Researcher: A leucine at the end of a helix, next to a glutamate, marks this site on serine/threonine-protein phosphatase 5-like from rosids. The binder is a nanobody.

The target sequence, possibly a single domain, is: MLYCKGAAHKFTQAIELYTQAIELNDKNVVYYANRAFAHLRLEEYGSAIQDATKAIEVDPKYSKGYYRRGAAHLAMGKFKEALKDFQQVKKICPNDIDASKKLKEC

The starting nanobody, our first reference, is: QVQLAESGGGLVQAGGSLRLSCAASGRLDTFNAMGWFRQAPGKERDFVAGILNAFGFRYYADSVKGRFTITRDNYKNTLYLQMDSLKPEDTAVYYCKGVRRISGGTDKYIVWGQGTLVTVSS

Predicted starting complex, target first:
Amino acid sequence: MLYCKGAAHKFTQAIELYTQAIELNDKNVVYYANRAFAHLRLEEYGSAIQDATKAIEVDPKYSKGYYRRGAAHLAMGKFKEALKDFQQVKKICPNDIDASKKLKEC
Amino acid sequence: QVQLAESGGGLVQAGGSLRLSCAASGRLDTFNAMGWFRQAPGKERDFVAGILNAFGFRYYADSVKGRFTITRDNYKNTLYLQMDSLKPEDTAVYYCKGVRRISGGTDKYIVWGQGTLVTVSS
């Protein structure tokens, strides 16, 4: 399992690490979801949606894929799309309080 | 282009150790990433360990963390997998893989070795 360590690491570096990890092994949902998160932190919302969608395709039950895509939609003001994604997070993880907060923001 | 050849497989008792080697016919630093995969009978080829050219970052499948170590020797053009505390479920054909990004795109050049069999007896 590959993680970029802490907020002290630059998100641009994290994107390159996960890109190389995906090139080696494109079946790991976590790499796509983590690259989506790095894109979110850089306010690259289109790229974040693309990667989060790939994560969902790899594992439709991995709630963070929907969370990352919902967060990107919310930041872009696409509240209808964000609502759908956060509802899916709650369906998979009913006790996710972050997703509950995001749903209210929609 | 660069060819990969694995060696070092064999029969070992549970709890034992083996070191696999992956000899390249050319420079390893031309790969963006290299790694080890394994295929147990009747299963798909699964990721074991990887080393990324970016920062030399190393990472492992959860099932092998703390037992397996990937290393790279750019002088000898050889990738290694040190396997300690071996278990019967580690029995598989082990494959070396290299991936090089083709300029500018999503295209990539993939090289696999031929595989080396590791059998772990209980």
């Amino acid at each position: 399992m590959l993680y970029c360590k802490g907020a002290a690491h630059k998100f641009t570096q994290a994107i390159e690490l996960y890109t190389q990890a995906i090139e080696l092994n494109d079946k790991n949902v976590v790499y796509y979801a983590n690259r989506a998160f790095a894109h979110l932190r850089l306010e690259e919302y289109g790229s974040a949606i693309q990667d989060a969608t790939k994560a969902i395709e790899v594992d439709p039950k991995y709630s963070k894929g929907y969370y990352r895509r919902g967060a990107a939609h919310l930041a872009m003001g696409k509240f209808k799309e964000a609502l759908k994604d956060f509802q899916q997070v709650k369906k998979i993880c009913p006790n996710d309080i972050d997703a509950s907060k995001k749903l209210k923001e929609c | 282009q660069v060819q990969l050849a694995e060696s070092g497989g064999g029969l070992v008792q549970a709890g034992g150790s083996l070191r696999l080697s992956c000899a390249a016919s050319g420079r390893l630093d031309t790969f963006n990433a290299m790694g080890w995969f394994r295929q147990a009978p009747g299963k798909e080829r699964d990721f074991v360990a990887g080393i990324l050219n970016a920062f030399g970052f190393r990472y492992y499948a959860d099932s092998v963390k703390g037992r397996f170590t990937i290393t790279r020797d750019n002088y000898k053009n050889t990738l290694y997998l040190q396997m300690d505390s071996l278990k019967p479920e580690d029995t598989a054909v082990y494959y070396c893989k290299g991936v090089r990004r083709i300029s500018g795109g999503t295209d990539k050049y993939i090289v696999w070795g031929q595989g080396t069999l590791v059998t772990v007896s209980s």

Modeller: All structures and binding effects here come from computed models, not measurements. Numbering runs sequentially along each chain, without an antibody scheme.

Researcher: Binder F57, in CDR2, rests against target L17. How does F57Y affect recognition?

Modeller: Predicted recognition looks essentially the same, so the reference stays. Tyrosine still meets L17, suggesting that the ring makes the contact and the hydroxyl adds little.

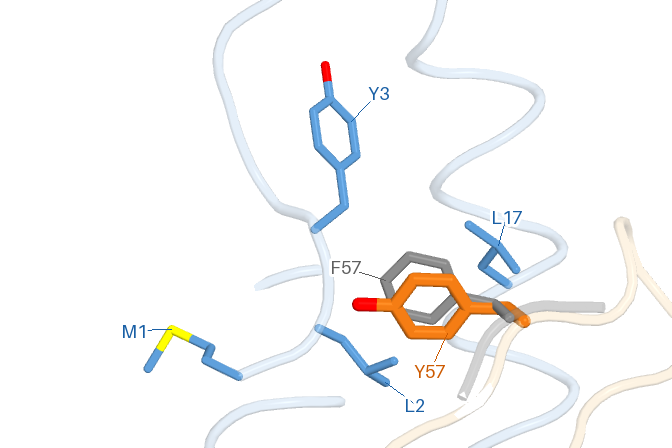
F57Y near target M1, L2, Y3 and L17, with the old side chain gray, the new one orange and target residues blue. Throughout, dashed lines are the polar contacts of just the one model drawn; a bond that most other predictions lack is treated as absent in the text.

Researcher: Binder M34, in CDR1, only grazes target L24. Is binding better after M34W, or not?

Modeller: Not better; about unchanged in the prediction, so methionine stays. Tryptophan also just grazes L24, while binder Y59 gains contact with that leucine. Position 34 seems peripheral to the interface.

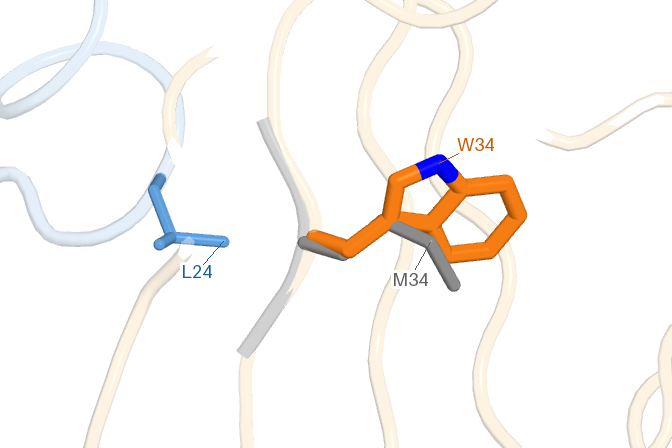
M34W beside target L24.

Researcher: In CDR2, G50 skims target L24, L52 covers target L17, Q20 and A21, F55 meets target Q13, and Y59 meets target A21 and Y31. Are G50W, L52P, F55T and Y59M together enhancing, neutral or detrimental?

Modeller: Strongly detrimental to predicted affinity, so the reference stands. No reliable bound arrangement emerges. Added bulk, a proline-constrained backbone and the loss of the original rings could each contribute.

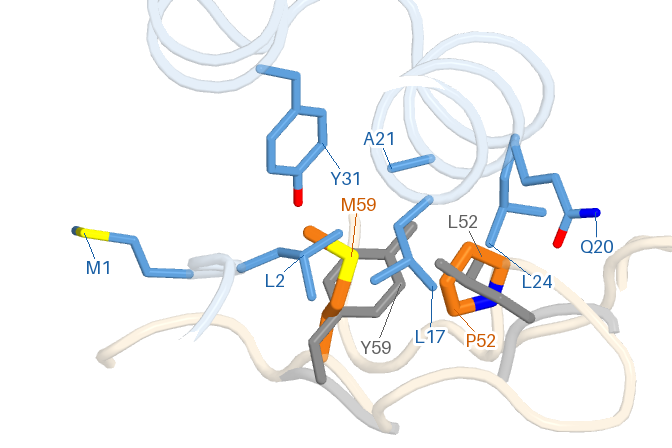
Y59M and L52P overlaid on the reference pose, near target L17, Q20, A21, L24 and Y31.

Researcher: Binder N53, in CDR2, has a backbone hydrogen bond to target Q20. Does N53S reduce affinity?

Modeller: No, it raises predicted affinity, and this variant becomes the reference. Serine keeps the backbone bond and adds another hydrogen bond to Q20, while binder framework residue F37 gains contact with target N25. The short hydroxyl side chain may suit the glutamine's amide in this loop arrangement.

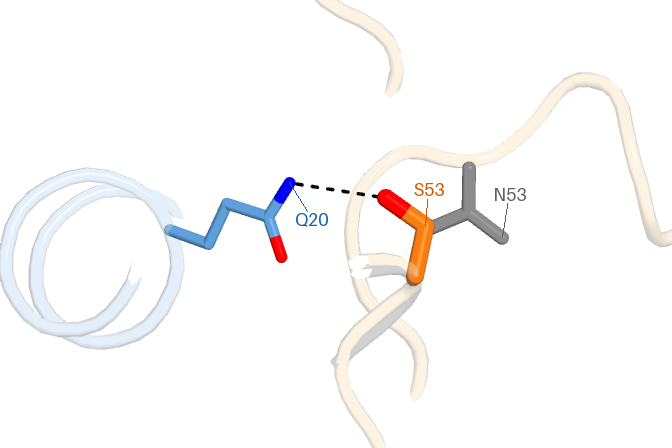
N53S beside target Q20.

Researcher: Binder N32, in CDR1, brushes target Q20 and E23, and M34 brushes target L24. In CDR3, G105 has no lasting contact, and K108 hydrogen-bonds to the backbone of target E23. Does combining N32R, M34L, G105T and K108I help, hurt or do neither?

Modeller: It helps predicted binding, and all four changes enter the reference. R32 forms salt bridges with target E16 and E23, and I108 lies against E23. L34 remains marginal, and T105 finds no steady partner. Binder R101 gives up its bridges to those same glutamates, and Y59 loses target A21. Arginine may reach the acidic pair better from position 32, though no change is isolated.

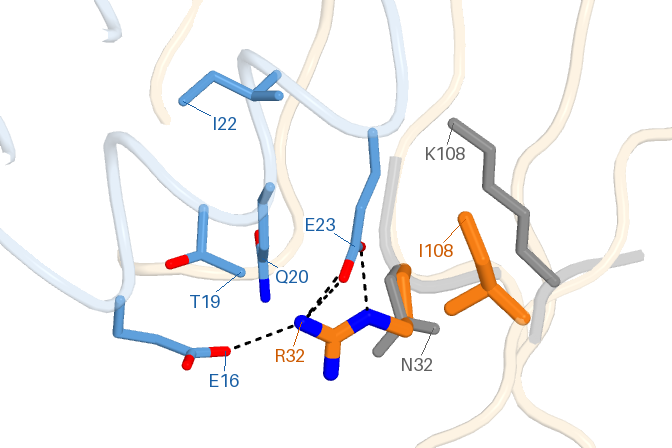
N32R and K108I with target E16, T19, Q20, I22 and E23.

Researcher: Binder A33, in CDR1, sits against target L24. What does A33Y do to recognition?

Modeller: Predicted recognition suffers badly, so alanine stays. The variant has no dependable placement on the target. A tyrosine ring probably cannot fit where a methyl group meets the leucine.

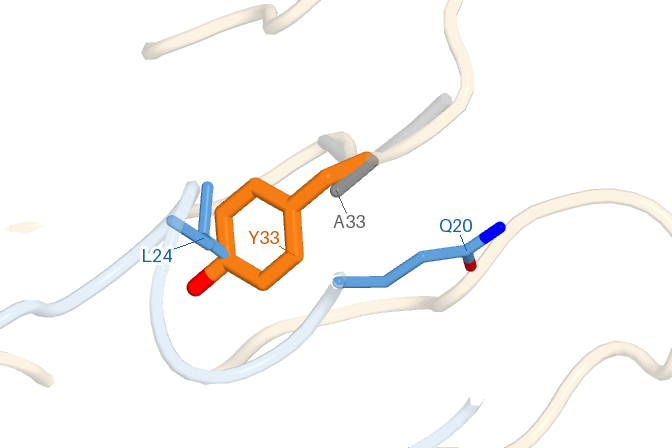
A33Y overlaid on the reference pose, with target Q20 and L24.

Researcher: Binder R32 bridges target E16 and E23, while V99 in CDR3 contacts target E23 and L24. Is binding better after R32A with V99L?

Modeller: No, it is predicted to be far worse, and neither is kept. A32 merely brushes target Q20, while L99 retains valine's partners. Binder Y59 gains target A21 and L24, and binder A54 loses target L17. The missing salt bridges are a likely cause, but the larger leucine may also cost something.

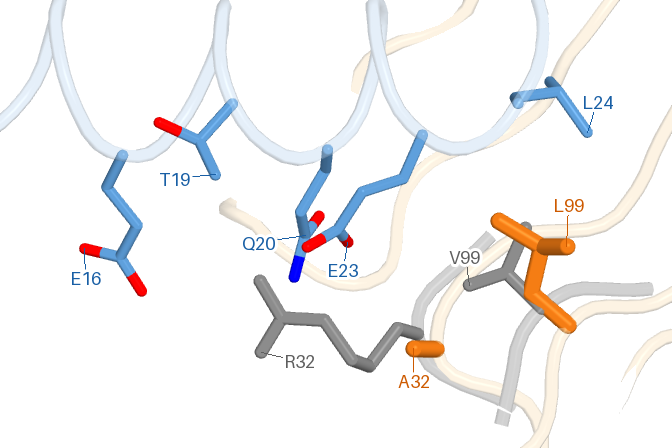
V99L and R32A with target E16, Q20, E23 and L24.

Researcher: Binder L34 grazes target L24, L52 covers target L17, Q20 and A21, and F55 and F57 meet target Q13 and L17 respectively. How would you classify L34K, L52Y, F55A and F57I together?

Modeller: Highly detrimental to modelled affinity, so the reference holds. Y52 contacts Q20, A21 and L24 but not L17, A55 and I57 have no stable partners, and K34 stays marginal. In the binder framework, E44 gains a salt bridge to target K27, and F47 reaches L24. Uncovering the hydrophobic L17 may outweigh those gains, though a charge at the usually inward-facing position 34 could also matter.

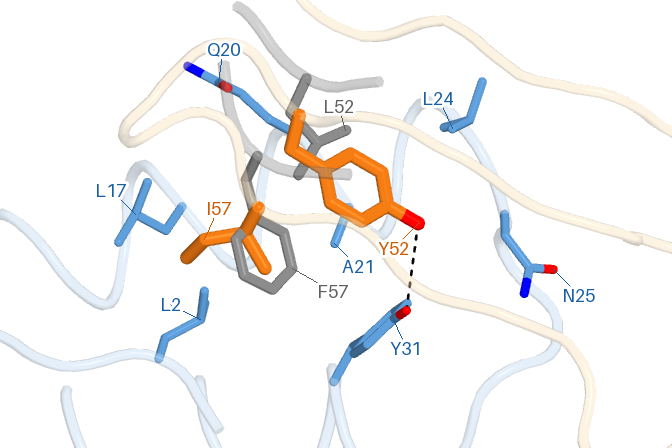
L52Y and F57I with target L17, Q20, A21 and L24.

Researcher: Binder S53 hydrogen-bonds to target Q20, and F57 leans on target L17. Does S53I with F57V reduce affinity?

Modeller: No, computed affinity rises, making this the reference. I53 has no persistent target contact, and V57 only skims L17. Binder A54 loses L17 and its backbone bond to Q20. Meanwhile, binder F55 shifts from target Q13 to E16, R32 gains target Q20, and F47 gains target L24. CDR2 may settle more favorably overall, but the changed residues' own contacts don't explain the gain.

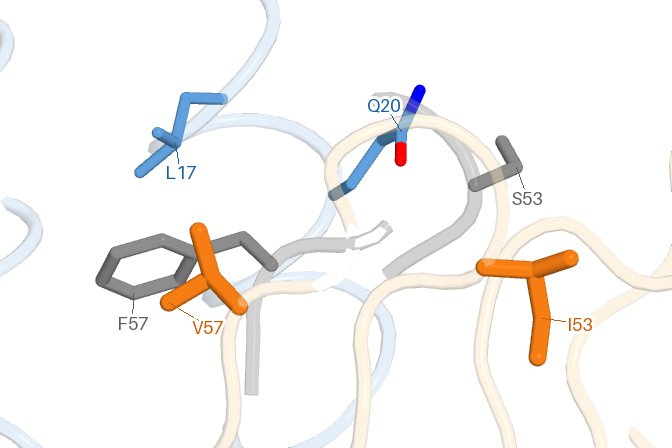
S53I and F57V with target L17 and Q20.

Researcher: Binder Y59 lies against target A21 and Y31. Rate Y59F: helps, hurts or neutral?

Modeller: Neutral in the prediction, so tyrosine remains. Phenylalanine keeps both contacts, which suggests that the hydroxyl is dispensable.

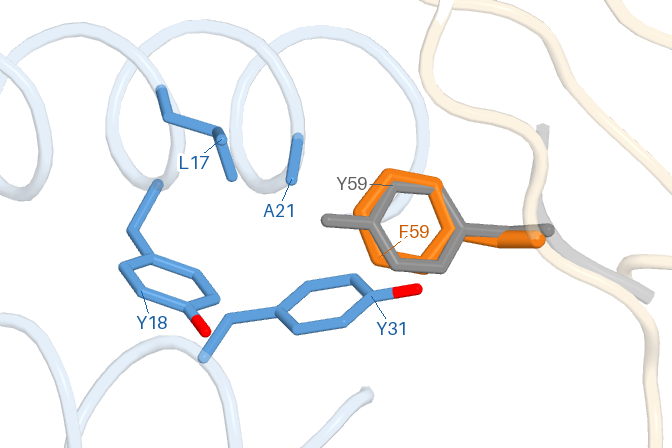
Y59F with target L17, Y18, A21 and Y31.

Researcher: Binder L52 and F55 together cover target E16, L17, Q20 and A21. Y59 meets target A21 and Y31, and V99 meets target E23 and L24. Can you explain how L52K, F55Y, Y59I and V99Y affect recognition?

Modeller: Modelled recognition suffers greatly, and none is carried forward. No convincing complex forms. A charge on the hydrophobic patch around L17, or crowding beside L24, could be responsible, but the effects cannot be separated.

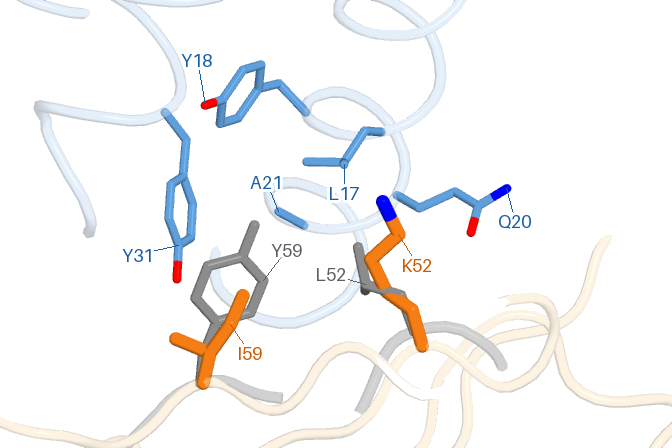
Y59I and L52K overlaid on the reference pose, with target L17, Q20, A21 and Y31.

Researcher: Binder F55 spans target E16, L17 and Q20. Is binding better after F55G, or not?

Modeller: It is predicted to be worse, so phenylalanine stays. Glycine makes no lasting contact, and binder L52 loses target A21. The ring probably both covers this helix face and steadies the loop, whereas glycine adds flexibility.

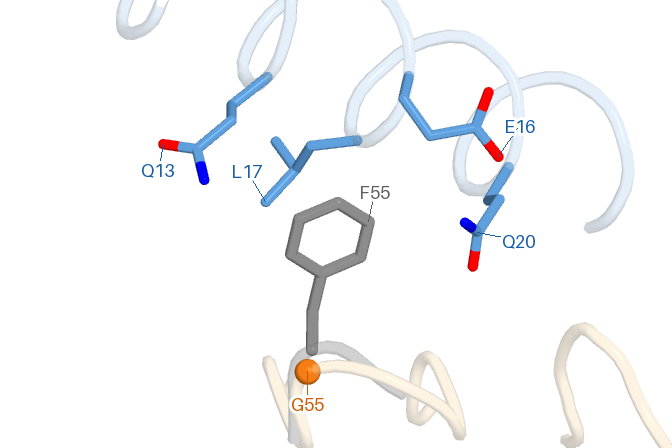
F55G with target Q13, E16, L17 and Q20.

Researcher: Binder R32 bridges target E16 and E23 and touches Q20, while L34 grazes target L24. F55 covers target E16, L17 and Q20, and V99 meets target E23 and L24. Are R32L, L34Y, F55M and V99R enhancing, neutral or detrimental?

Modeller: Severely detrimental to expected affinity, leaving the reference as it is. The binder's placement becomes uncertain. Leucine cannot form salt bridges, and an arginine at 99 may fit poorly against L24 rather than replace them. The other changes may contribute too.

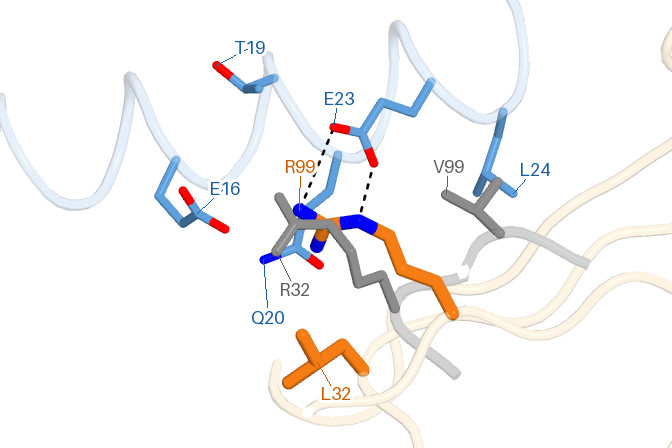
V99R and R32L with target E16, Q20, E23 and L24.

Researcher: With binder L34 skimming target L24, and F55 across target E16, L17 and Q20, does L34S with F55Y reduce affinity?

Modeller: Yes, it reduces predicted affinity, and neither is adopted. Both residues keep the same partners, so the contacts offer no explanation. Serine might weaken the nanobody's core, or the tyrosine hydroxyl might be costly to bury.

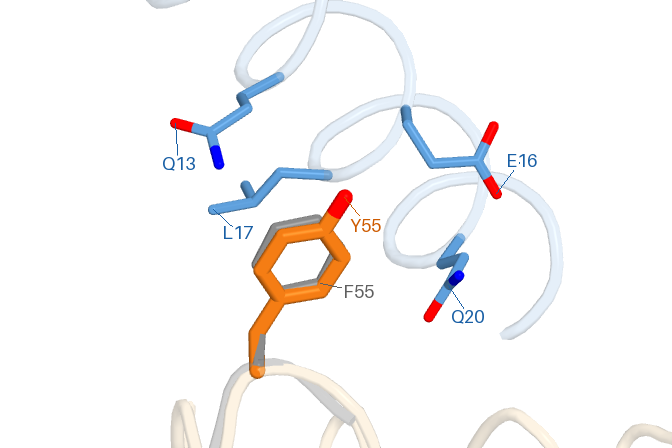
F55Y with target Q13, E16, L17 and Q20.

Researcher: Binder Y59 rests on target A21 and Y31, and L34 hardly reaches target L24. How do you rate L34Y with Y59W?

Modeller: It hurts predicted binding greatly, so the reference is unchanged. W59 keeps both partners and adds L24 and a hydrogen bond to Y31, while Y34 remains marginal. Binder F47 loses L24. The larger ring may displace F47, or Y34 may disturb the fold despite the added contacts.

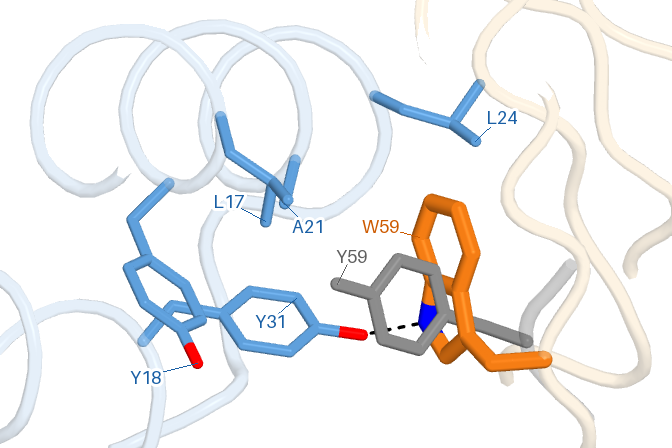
Y59W with target L17, Y18, A21, L24 and Y31.

Researcher: Binder R32 pairs with target E16 and E23, and L52 covers target L17, Q20 and A21. G50 brushes target L24, and I110 in CDR3 brushes target E23. What happens to recognition with R32L, G50L, L52W and I110F?

Modeller: It suffers heavily in the prediction, and the reference stays. No trustworthy binding geometry emerges. Removing the positive charge while enlarging three side chains plausibly spoils both charge pairing and fit.

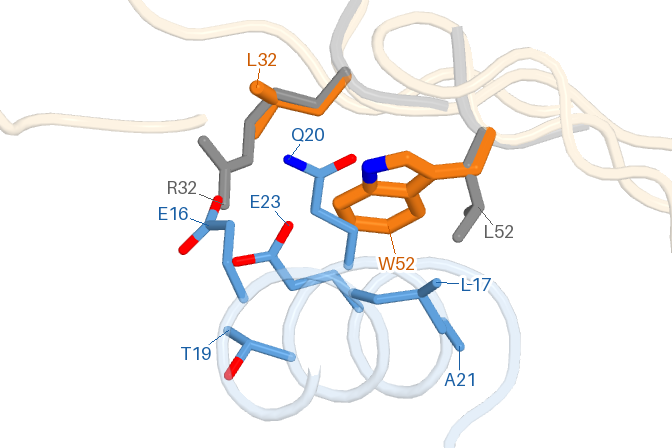
L52W and R32L overlaid on the reference pose, with target E16, L17, Q20, A21 and E23.

Researcher: Which design comes out best overall?

Modeller: The one carrying N32R, M34L, N53I, F57V, G105T and K108I. It is predicted to bind far better than the start, with a confidently modelled interface.

Its sequence is: QVQLAESGGGLVQAGGSLRLSCAASGRLDTFRALGWFRQAPGKERDFVAGILIAFGVRYYADSVKGRFTITRDNYKNTLYLQMDSLKPEDTAVYYCKGVRRISGTTDIYIVWGQGTLVTVSS

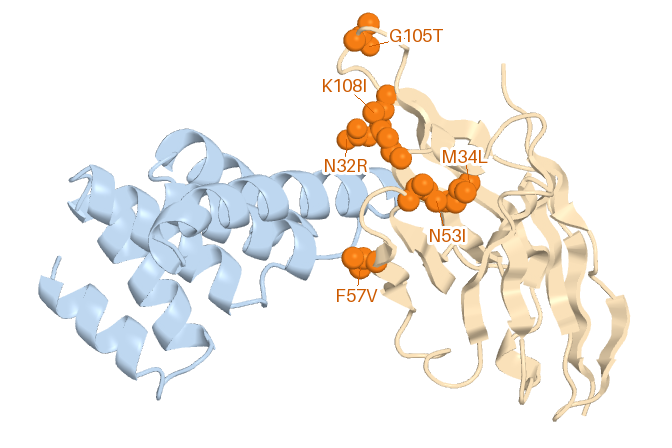
The final complex, with the target pale blue, the binder pale orange and side chains that differ from the start as orange spheres.

Researcher: What does this target want from a binder?

Modeller: The predictions favor a close, largely nonpolar fit around target L24, supplied by binder A33, F37, F47 and V99, with K97 bonding to the leucine's backbone. They favor arginine at binder position 32 for target E16 and E23, with I108 alongside E23. Leucine at 52 and phenylalanine at 55 cover the helix around target L17 and Q20, while tyrosine or phenylalanine at 59 suits target A21 and Y31. Hydrogen bonds from 53 and a ring at 57 appear dispensable.

They disfavor a bulky ring at 33 and removing the side chain at 55. Variants that lose R32, replace L52, enlarge 50 or 99, or put tryptophan at 59 also fare badly, though those warnings all rest on combined changes.